Biochemist: A tyrosine on one helix of our target, a phage-related protein, lies in the middle of the site covered by a 75-residue minibinder.

The target sequence is: MDDDEDIIEIPLRPLVWMGDSLKNIRSFPEDVRASLGYSLQLVQAGETPMDAKLFKGVGSSVYEIVKRYDTDTYRAVYAVKIGEKIYVLHVFQKKSKQGIKTPQADVDLIKQRYKDAVAREKQQ

The starting binder is: MKLVLRVPDYFDMDDGYVSVLLFNDGRLFVTVKTSDGERIYQLKRKSLKEAIEIAYKVAKENNLELVGIEPVEVR

A model of the two together, with the target as the first chain:
């Protein structure tokens, strides 16, 4: 990029993929992968995507990105204030036949991985 | 070099790309992915046309695909 004063590089915070989150996102349909990755890049740049919402009951500054594709939703839950990094806690597909609420098993996994992320950051 | 109007596949990275992001608040960014990693630049006091011209030049100079213009929704 040229030495233009009006061109400003934005630092990108690294993503830390907890558990099988990276494997899960790579298994999604191409359009979903691209859309989720795009939203996560915005998070890395310090932005909150419009399709991200607070994910209550786990910890402070935990958000969920929700992407609709076909009849299902694809979700990525991340934490932004555990340190300087973005912790992607859980990535999962929610089939339309499973109702509206996030299944308790996914909530419990997110809670555990939040605790793990906090512990991991303290050891650094 | 070919203009492609689509969302880049961030997780299926082959050769790299350049893209232009137009945020809903009017801010403009250019993203550049090379073998060295990914970088994002905010373009201040630039029109969308100027942003596309900058992105095109960067793509050409680095033999990268210009993926297109993305409307971006942020809070």
């Amino acid at each position: 990029m040229d030495d233009d004063e009006d061109i400003i590089e934005i630092p990108l915070r690294p993503l830390v993929w907890m558990g099988d989150s990276l494997k899960n996102i790579r298994s999604f349909p191409e359009d979903v992968r691209a859309s989720l990755g795009y939203s996560l890049q915005l998070v890395q740049a310090g932005e909150t995507p419009m399709d991200a919402k607070l994910f209550k009951g786990v910890g402070s500054s935990v958000y969920e990105i929700v992407k609709r594709y076909d009849t299902d939703t694809y979700r990525a839950v991340y934490a932004v204030k555990i340190g300087e990094k973005i912790y992607v806690l859980h990535v999962f597909q929610k089939k339309s036949k499973q109702g509206i609420k996030t299944p308790q098993a996914d909530v419990d996994l997110i809670k555990q991985r939040y605790k793990d992320a906090v512990a991991r950051e303290k050891q650094q | 070099m070919k203009l492609v109007l689509r969302v880049p596949d961030y997780f299926d990275m082959d050769d790299g790309y350049v893209s232009v992001l137009l945020f809903n608040d009017g801010r403009l960014f250019v993203t550049v992915k090379t073998s060295d990693g990914e970088r994002i630049y905010q373009l201040k006091r630039k029109s969308l046309k100027e942003a596309i011209e900058i992105a095109y030049k960067v793509a050409k100079e680095n033999n990268l695909e210009l993926v297109g213009i993305e409307p971006v929704e942020v809070r």

How do they meet?

Structural biologist: That tyrosine, target Tyr38, rests against the binder's sheet. A binder loop reaches the target's helices, the third binder strand pairs with target Ile8 and Ile10, and the binder's tail follows target Thr48 to Ala52. All structures and outcomes here are computed predictions, with nothing measured in a laboratory.

Biochemist: What happens with Arg39Tyr/Ile54Leu?

Structural biologist: Binder Arg39, on the third strand, forms a salt bridge with target Glu9, while helical Ile54 grazes target Met1 and Ile7. Predicted binding is much weaker. No reliable pose emerges, so losing the charge pair is only a plausible explanation.

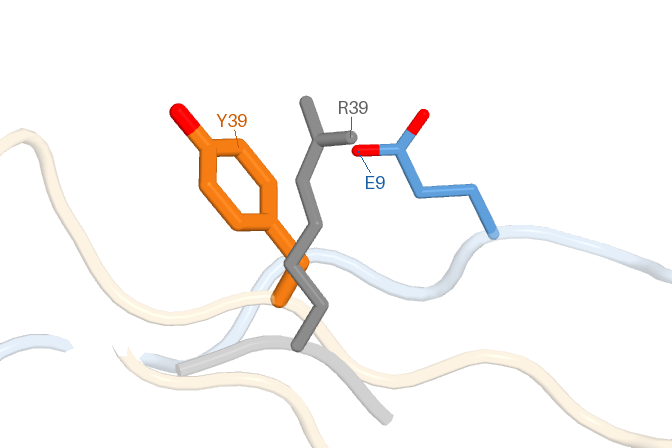
Arg39Tyr is shown beside target Glu9, with the old side chain gray, the new one orange and target residues blue. Here and below, any dashes link polar atoms that lie close in one sampled model; some don't hold up in repeat predictions, and the text doesn't count them.

Biochemist: And Phe23Met/Arg45Phe?

Structural biologist: Binder Phe23, on the first strand, lies against target Leu42 and Glu47, and loop residue Arg45 meets target Asp6. Predicted affinity decreases sharply. The binder cannot be placed with confidence; losing either the ring or the positive charge might be responsible.

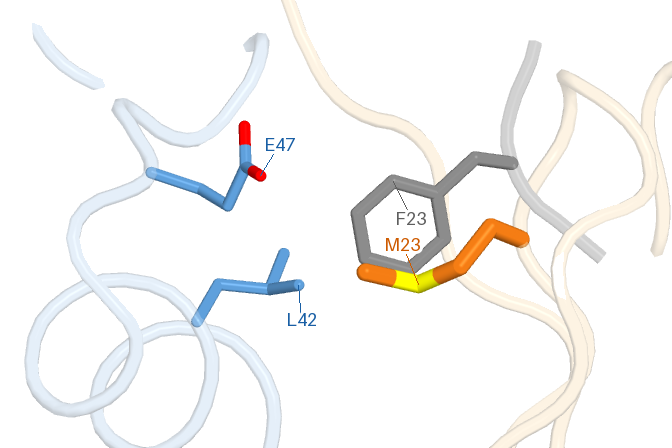
Phe23Met is shown with target Leu42 and Glu47.

Biochemist: How does Ile40Leu/Leu66Phe fare?

Structural biologist: Binder Ile40 pairs its backbone with target Ile10 and contacts both that residue and Leu12. Binder Leu66, in a loop, has no lasting target contact. Predicted binding is improved, and this candidate becomes the working design. Leu40 keeps the same partners, while binder Thr31 gains a hydrogen bond to target Gln41 and packing around target Tyr38 rearranges. Leucine may fit this hydrophobic patch better, but neither mutation is tested alone.

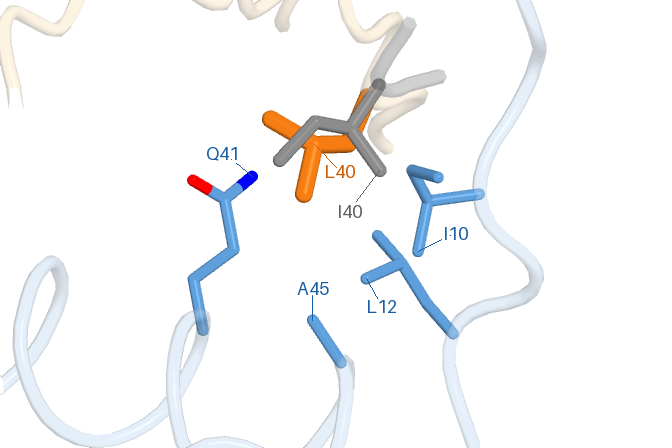
Ile40Leu is shown among target Ile10, Leu12, Gln41 and Ala45.

Biochemist: On that background, what about Phe23Gln/Val30Leu?

Structural biologist: Binder Phe23 covers target Leu42 and Glu47, and Val30, on the second strand, touches target Met1. The pair is predicted to destabilize the complex greatly. Gln23 hydrogen-bonds to target Tyr38 instead, and Leu30 has no steady partner. A polar amide probably replaces aromatic packing poorly, though the lost methionine contact could also matter.

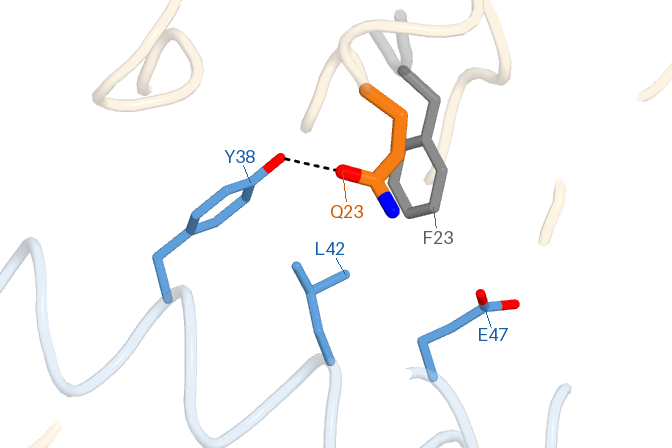
Phe23Gln appears with target Tyr38, Leu42 and Glu47.

Biochemist: What does Arg6Ile/Arg75Met do?

Structural biologist: Binder loop residue Arg6 has no regular partner. Terminal Arg75 lies against target Thr48 and Met50 and hydrogen-bonds to the backbones of those residues and Ala52. Predicted binding is greatly reduced. Ile6 brushes target Tyr38; Met75 keeps the packing and the Thr48 backbone bond but loses the others. Methionine's side chain cannot donate hydrogen bonds, which likely contributes.

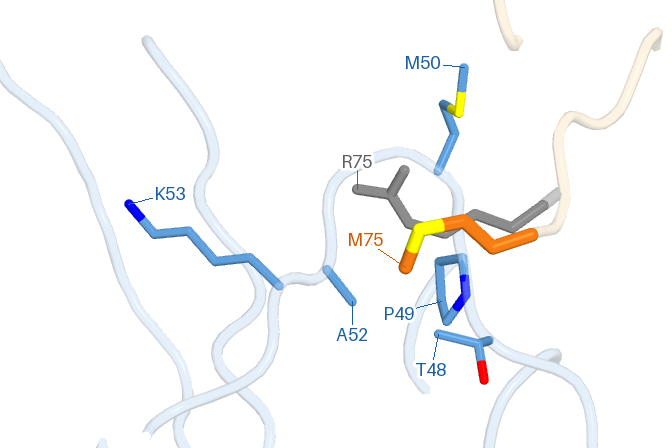
Arg75Met is shown near target Thr48, Met50 and Ala52.

Biochemist: And Lys44Asn/Glu73Val?

Structural biologist: Binder Lys44, in a loop, pairs backbones with target Asp6, as fourth-strand Glu73 does with target Met50. Predicted binding is weaker. Asn44 retains its contacts, but Val73 loses its backbone bond, and the salt bridge from binder Arg45 to target Asp6 disappears. Both edges of the interface may loosen.

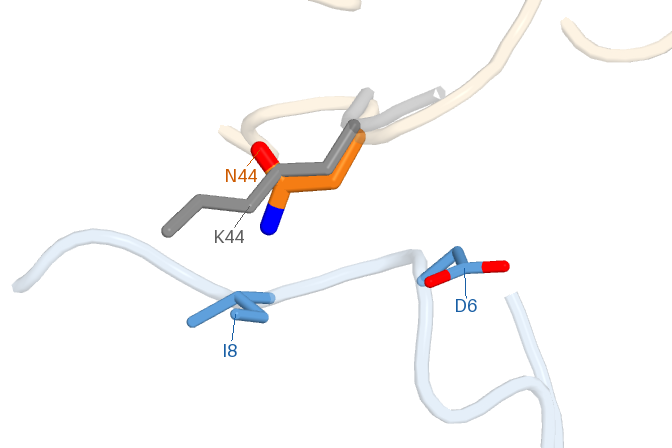
Lys44Asn appears beside target Asp6 and Ile8.

Biochemist: What about Asp12Val/Glu70Thr?

Structural biologist: Binder loop residue Asp12 forms a salt bridge with target Arg33, and Glu70, on the fourth strand, leans on target Tyr38. This candidate is predicted to be roughly neutral and is not kept. Thr70 still meets the tyrosine, while Val12 only skims the arginine, suggesting that this bridge is dispensable.

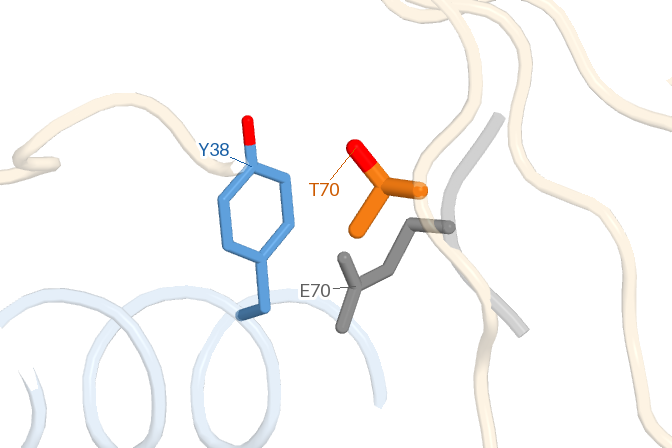
Glu70Thr is shown against target Tyr38.

Biochemist: How about Leu40Gln/Val72Asn?

Structural biologist: Binder Leu40 sits on target Ile10 and Leu12, and fourth-strand Val72 on target Leu42. The pair is predicted to be strongly deleterious. There is no trustworthy pose to inspect, but burying amides against hydrocarbon would probably cost them their water without supplying new hydrogen bonds.

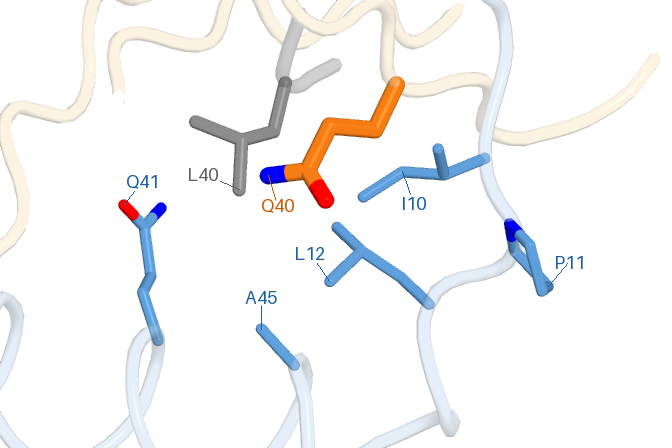
Leu40Gln is shown among target Ile10, Leu12, Gln41 and Ala45.

Biochemist: What follows from Phe11Val/Glu73Ile?

Structural biologist: Binder Phe11 reaches from its loop into a pocket formed by target Trp17, Leu22, Ile25, Arg33 and Gly37; Glu73 pairs with target Met50. Predicted affinity decreases steeply. Ile73 preserves that pairing, but Val11 makes no sustained contact. Valine is probably too short to fill the pocket.

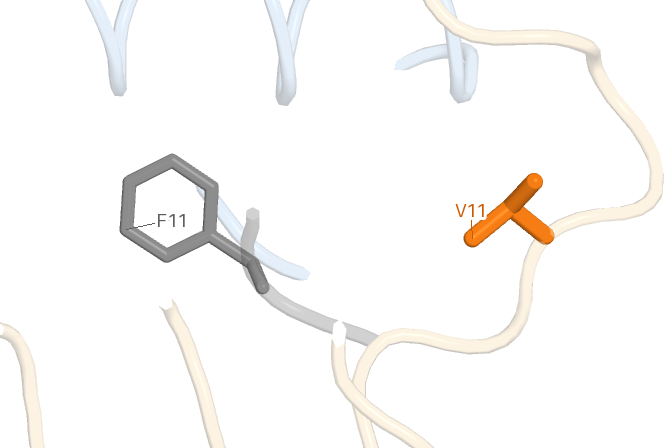
Phe11Val is shown with the old binder laid onto the new pose and no target residue close enough to draw.

Biochemist: And Asp12Gln/Glu38Leu?

Structural biologist: Binder Asp12 pairs with target Arg33. Glu38, on the third strand, touches target Leu12 and hydrogen-bonds to target Gln41. Predicted binding is essentially unchanged, so the working design stays. Gln12 grazes target Glu30 and Arg33, and Leu38 keeps the packing without the hydrogen bond. Neither polar interaction seems essential.

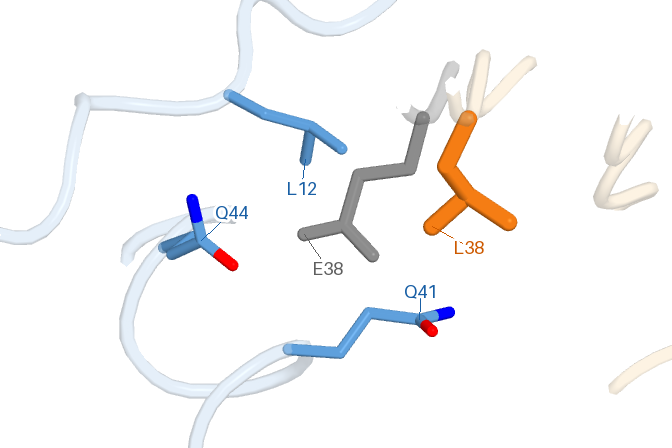
Glu38Leu appears with target Leu12, Gln41 and Gln44.

Biochemist: What is predicted for Arg39Asn/Lys57Asn?

Structural biologist: Binder Arg39 bridges to target Glu9, while helical Lys57 has no stable target contact in the working design. Binding is predicted to be far weaker, with no dependable pose. Both candidates that remove Arg39 fare badly, which points toward its salt bridge, although each carries another mutation.

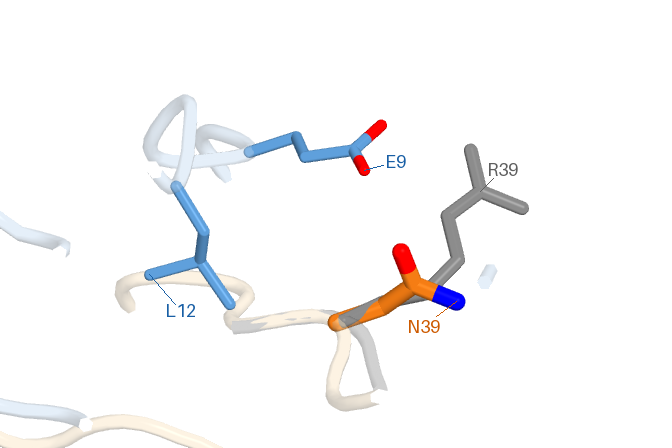
Arg39Asn is shown near target Glu9 and Leu12, with the variant laid onto the earlier design's pose.

Biochemist: What about Glu38Thr/Tyr41Phe?

Structural biologist: Both lie on the binder's third strand, Glu38 against target Leu12 and Gln41, and Tyr41 against target Met1, Ile7 and Glu9. Predicted affinity increases, and both mutations join the working design. The new residues keep those partners. Elsewhere, binder Lys33 and Glu70 gain hydrogen bonds to target Gln41 and Tyr38, respectively, while binder Phe11 loses some packing. Phenylalanine may suit its largely nonpolar neighbours, but the contacts give no clear explanation.

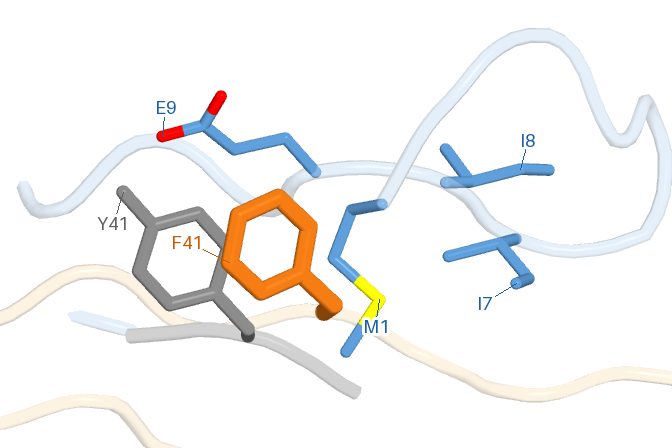
Tyr41Phe is shown with target Met1, Ile7, Ile8 and Glu9.

Biochemist: And Val7Lys/Gln42Glu?

Structural biologist: Binder loop residue Val7 now hardly reaches target Gly37. Gln42, on the third strand, pairs backbones with target Ile8 and touches target Ile10. The mutations are predicted to stabilize the complex, and both are carried forward. Lys7 lies along target Glu30 and Ala34 and forms a salt bridge with target Asp31, while Glu42 keeps the old contacts. Binder Tyr10 also gains a hydrogen bond to target Gln44. A positive charge beside that acidic stretch plausibly helps, though Glu42 may contribute.

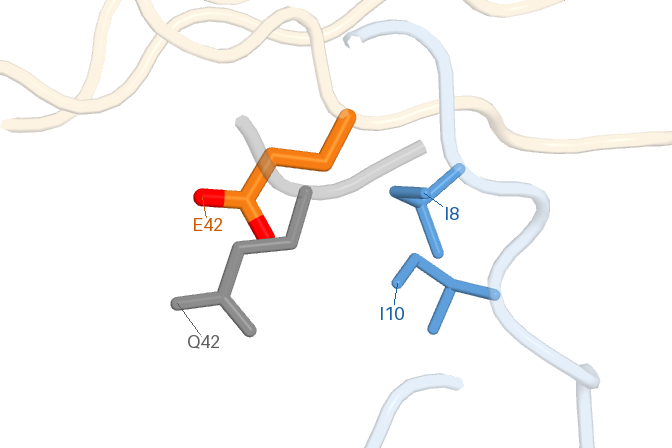
Gln42Glu appears beside target Ile8 and Ile10.

Biochemist: How does Tyr10Phe/Thr38Ser compare?

Structural biologist: Besides that bond to target Gln44, binder Tyr10 touches target Gly37 and Gln41; Thr38 rests on target Leu12. Predicted affinity is about the same, and neither mutation is adopted. Phe10 loses the hydrogen bond but adds contact with target Tyr38, while Ser38 makes only glancing contacts. New packing may offset the losses, which include binder Lys7's salt bridge.

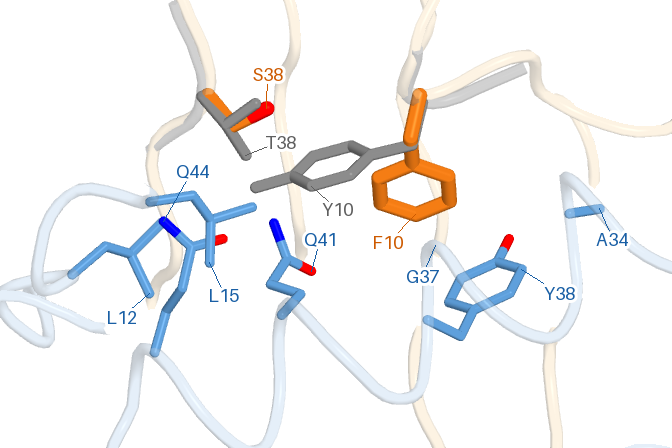
Tyr10Phe/Thr38Ser is shown with target Leu12, Gly37, Tyr38, Gln41 and Gln44.

Biochemist: What happens with Phe11Arg/Arg45Tyr?

Structural biologist: Binder Phe11 occupies the pocket by target Trp17, and Arg45 forms a salt bridge with target Asp6. Predicted binding is drastically reduced. Arg11 leaves the pocket to pair with target Glu30, and Tyr45 scarcely meets the aspartate. The new charge pair apparently cannot make up for the lost burial and the old bridge.

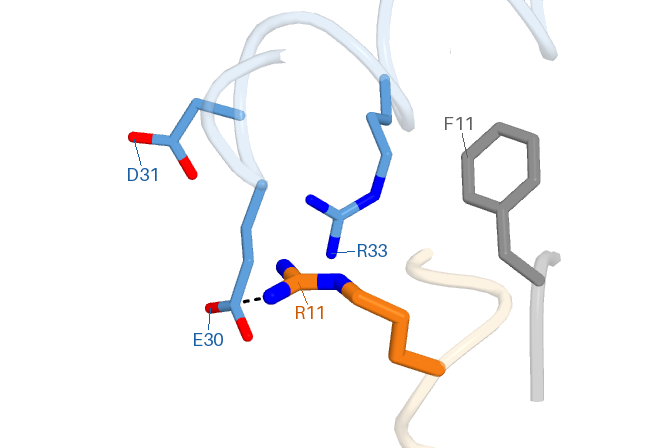
Phe11Arg is shown near target Glu30, Asp31 and Arg33, with the old binder laid onto the new pose.

Biochemist: And Asp9His/Phe29Tyr?

Structural biologist: Binder loop residue Asp9 makes a salt bridge with target Arg33, and second-strand Phe29 presses against target Ile10. This candidate is predicted to be highly deleterious. His9 has no persistent partner, Tyr29 only brushes target Ile10 and Glu47, and binder Phe11 loses some contacts. Asp9 may help position the loop, or the added hydroxyl may disturb hydrophobic packing.

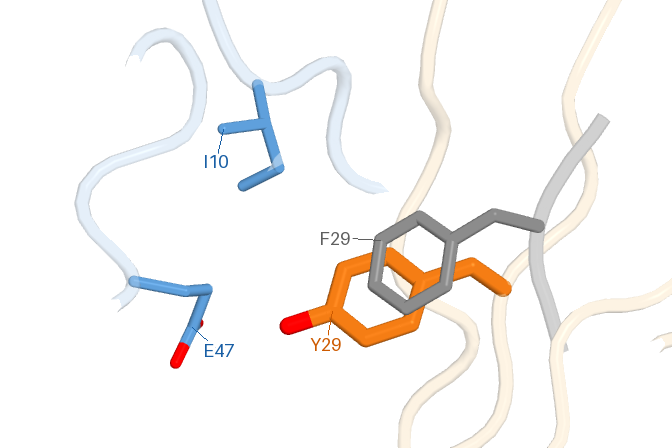
Phe29Tyr appears with target Ile10 and Glu47.

Biochemist: What does Asn24Glu/Val74Ala do?

Structural biologist: Binder loop residue Asn24 grazes target Met50, and Val74, in the tail, contacts target Leu42 and Glu47. The predicted effect is about neutral, leaving the working design in place. Glu24 has no steady contact, Ala74 retains only target Glu47, and binder Arg75 gains a hydrogen bond to the backbone of target Pro49. These positions seem tolerant.

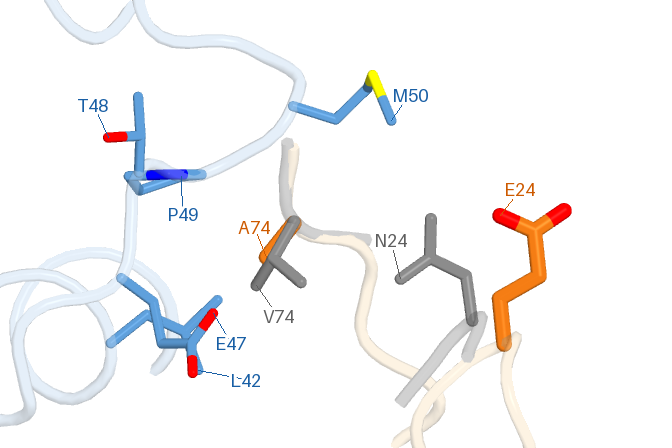
Asn24Glu/Val74Ala is shown near target Leu42, Glu47, Pro49 and Met50.

Biochemist: How about Glu42Gln/Arg75Lys?

Structural biologist: Binder Glu42 runs beside target Ile8 and Ile10, and Arg75 hydrogen-bonds to the target backbone at Thr48, Met50 and Ala52. Predicted affinity decreases. Gln42 keeps its contacts, Lys75 loses the hydrogen bond to target Met50, and binder Lys7 loses its salt bridge. Lysine probably spans backbone carbonyls less well than arginine, in keeping with the methionine candidate, but restoring Gln42 could also matter.

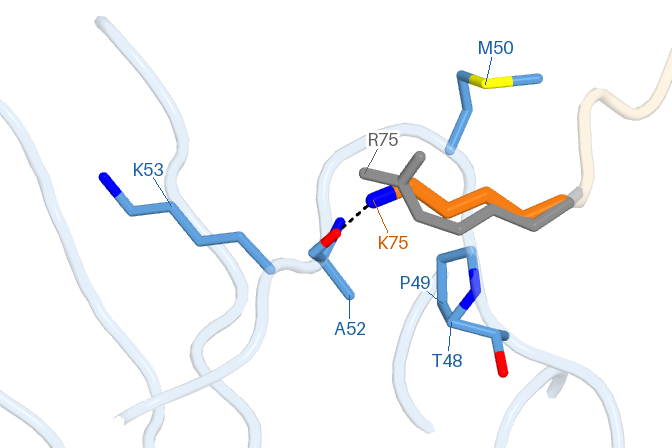
Arg75Lys is shown near target Thr48, Met50 and Ala52.

Biochemist: Which design is best overall?

Structural biologist: The one carrying Val7Lys/Glu38Thr/Ile40Leu/Tyr41Phe/Gln42Glu/Leu66Phe. Its predicted binding is far stronger than the starting binder's, and its interface is modelled with confidence.

Its sequence is: MKLVLRKPDYFDMDDGYVSVLLFNDGRLFVTVKTSDGTRLFELKRKSLKEAIEIAYKVAKENNLEFVGIEPVEVR

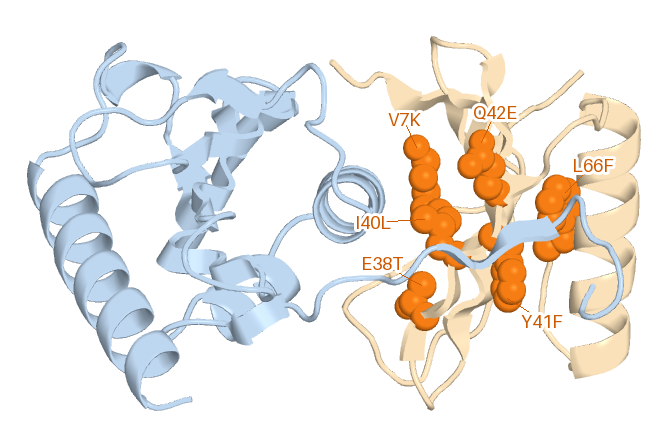
The final complex shows the target in pale blue and the binder in pale orange, with side chains that differ from the start as orange spheres.

Biochemist: So what does this target want from a binder?

Structural biologist: The mutations come in pairs, so individual preferences are inferences. The predictions favor a large hydrophobic ring at binder position 11 for the pocket by target Trp17, and phenylalanines at binder positions 23 and 29 against target Leu42 and Ile10. They favor a paired third strand carrying nonpolar Leu40 and Phe41, with binder Leu21 and Val72 covering target Tyr38 and Leu42.

Around that core, they favor complementary charges: binder Lys7, Asp9, Arg39 and Arg45 facing target Asp31, Arg33, Glu9 and Asp6, respectively, plus binder Arg75 donating hydrogen bonds to the target backbone. Binder positions 10, 12, 24, 38, 70 and 74 appear to tolerate the substitutions tried. The predictions argue against shrinking or charging binder residue 11, putting polar groups on the hydrophobic patches, disrupting backbone pairing, or replacing binder Asp9, Arg39 or Arg75.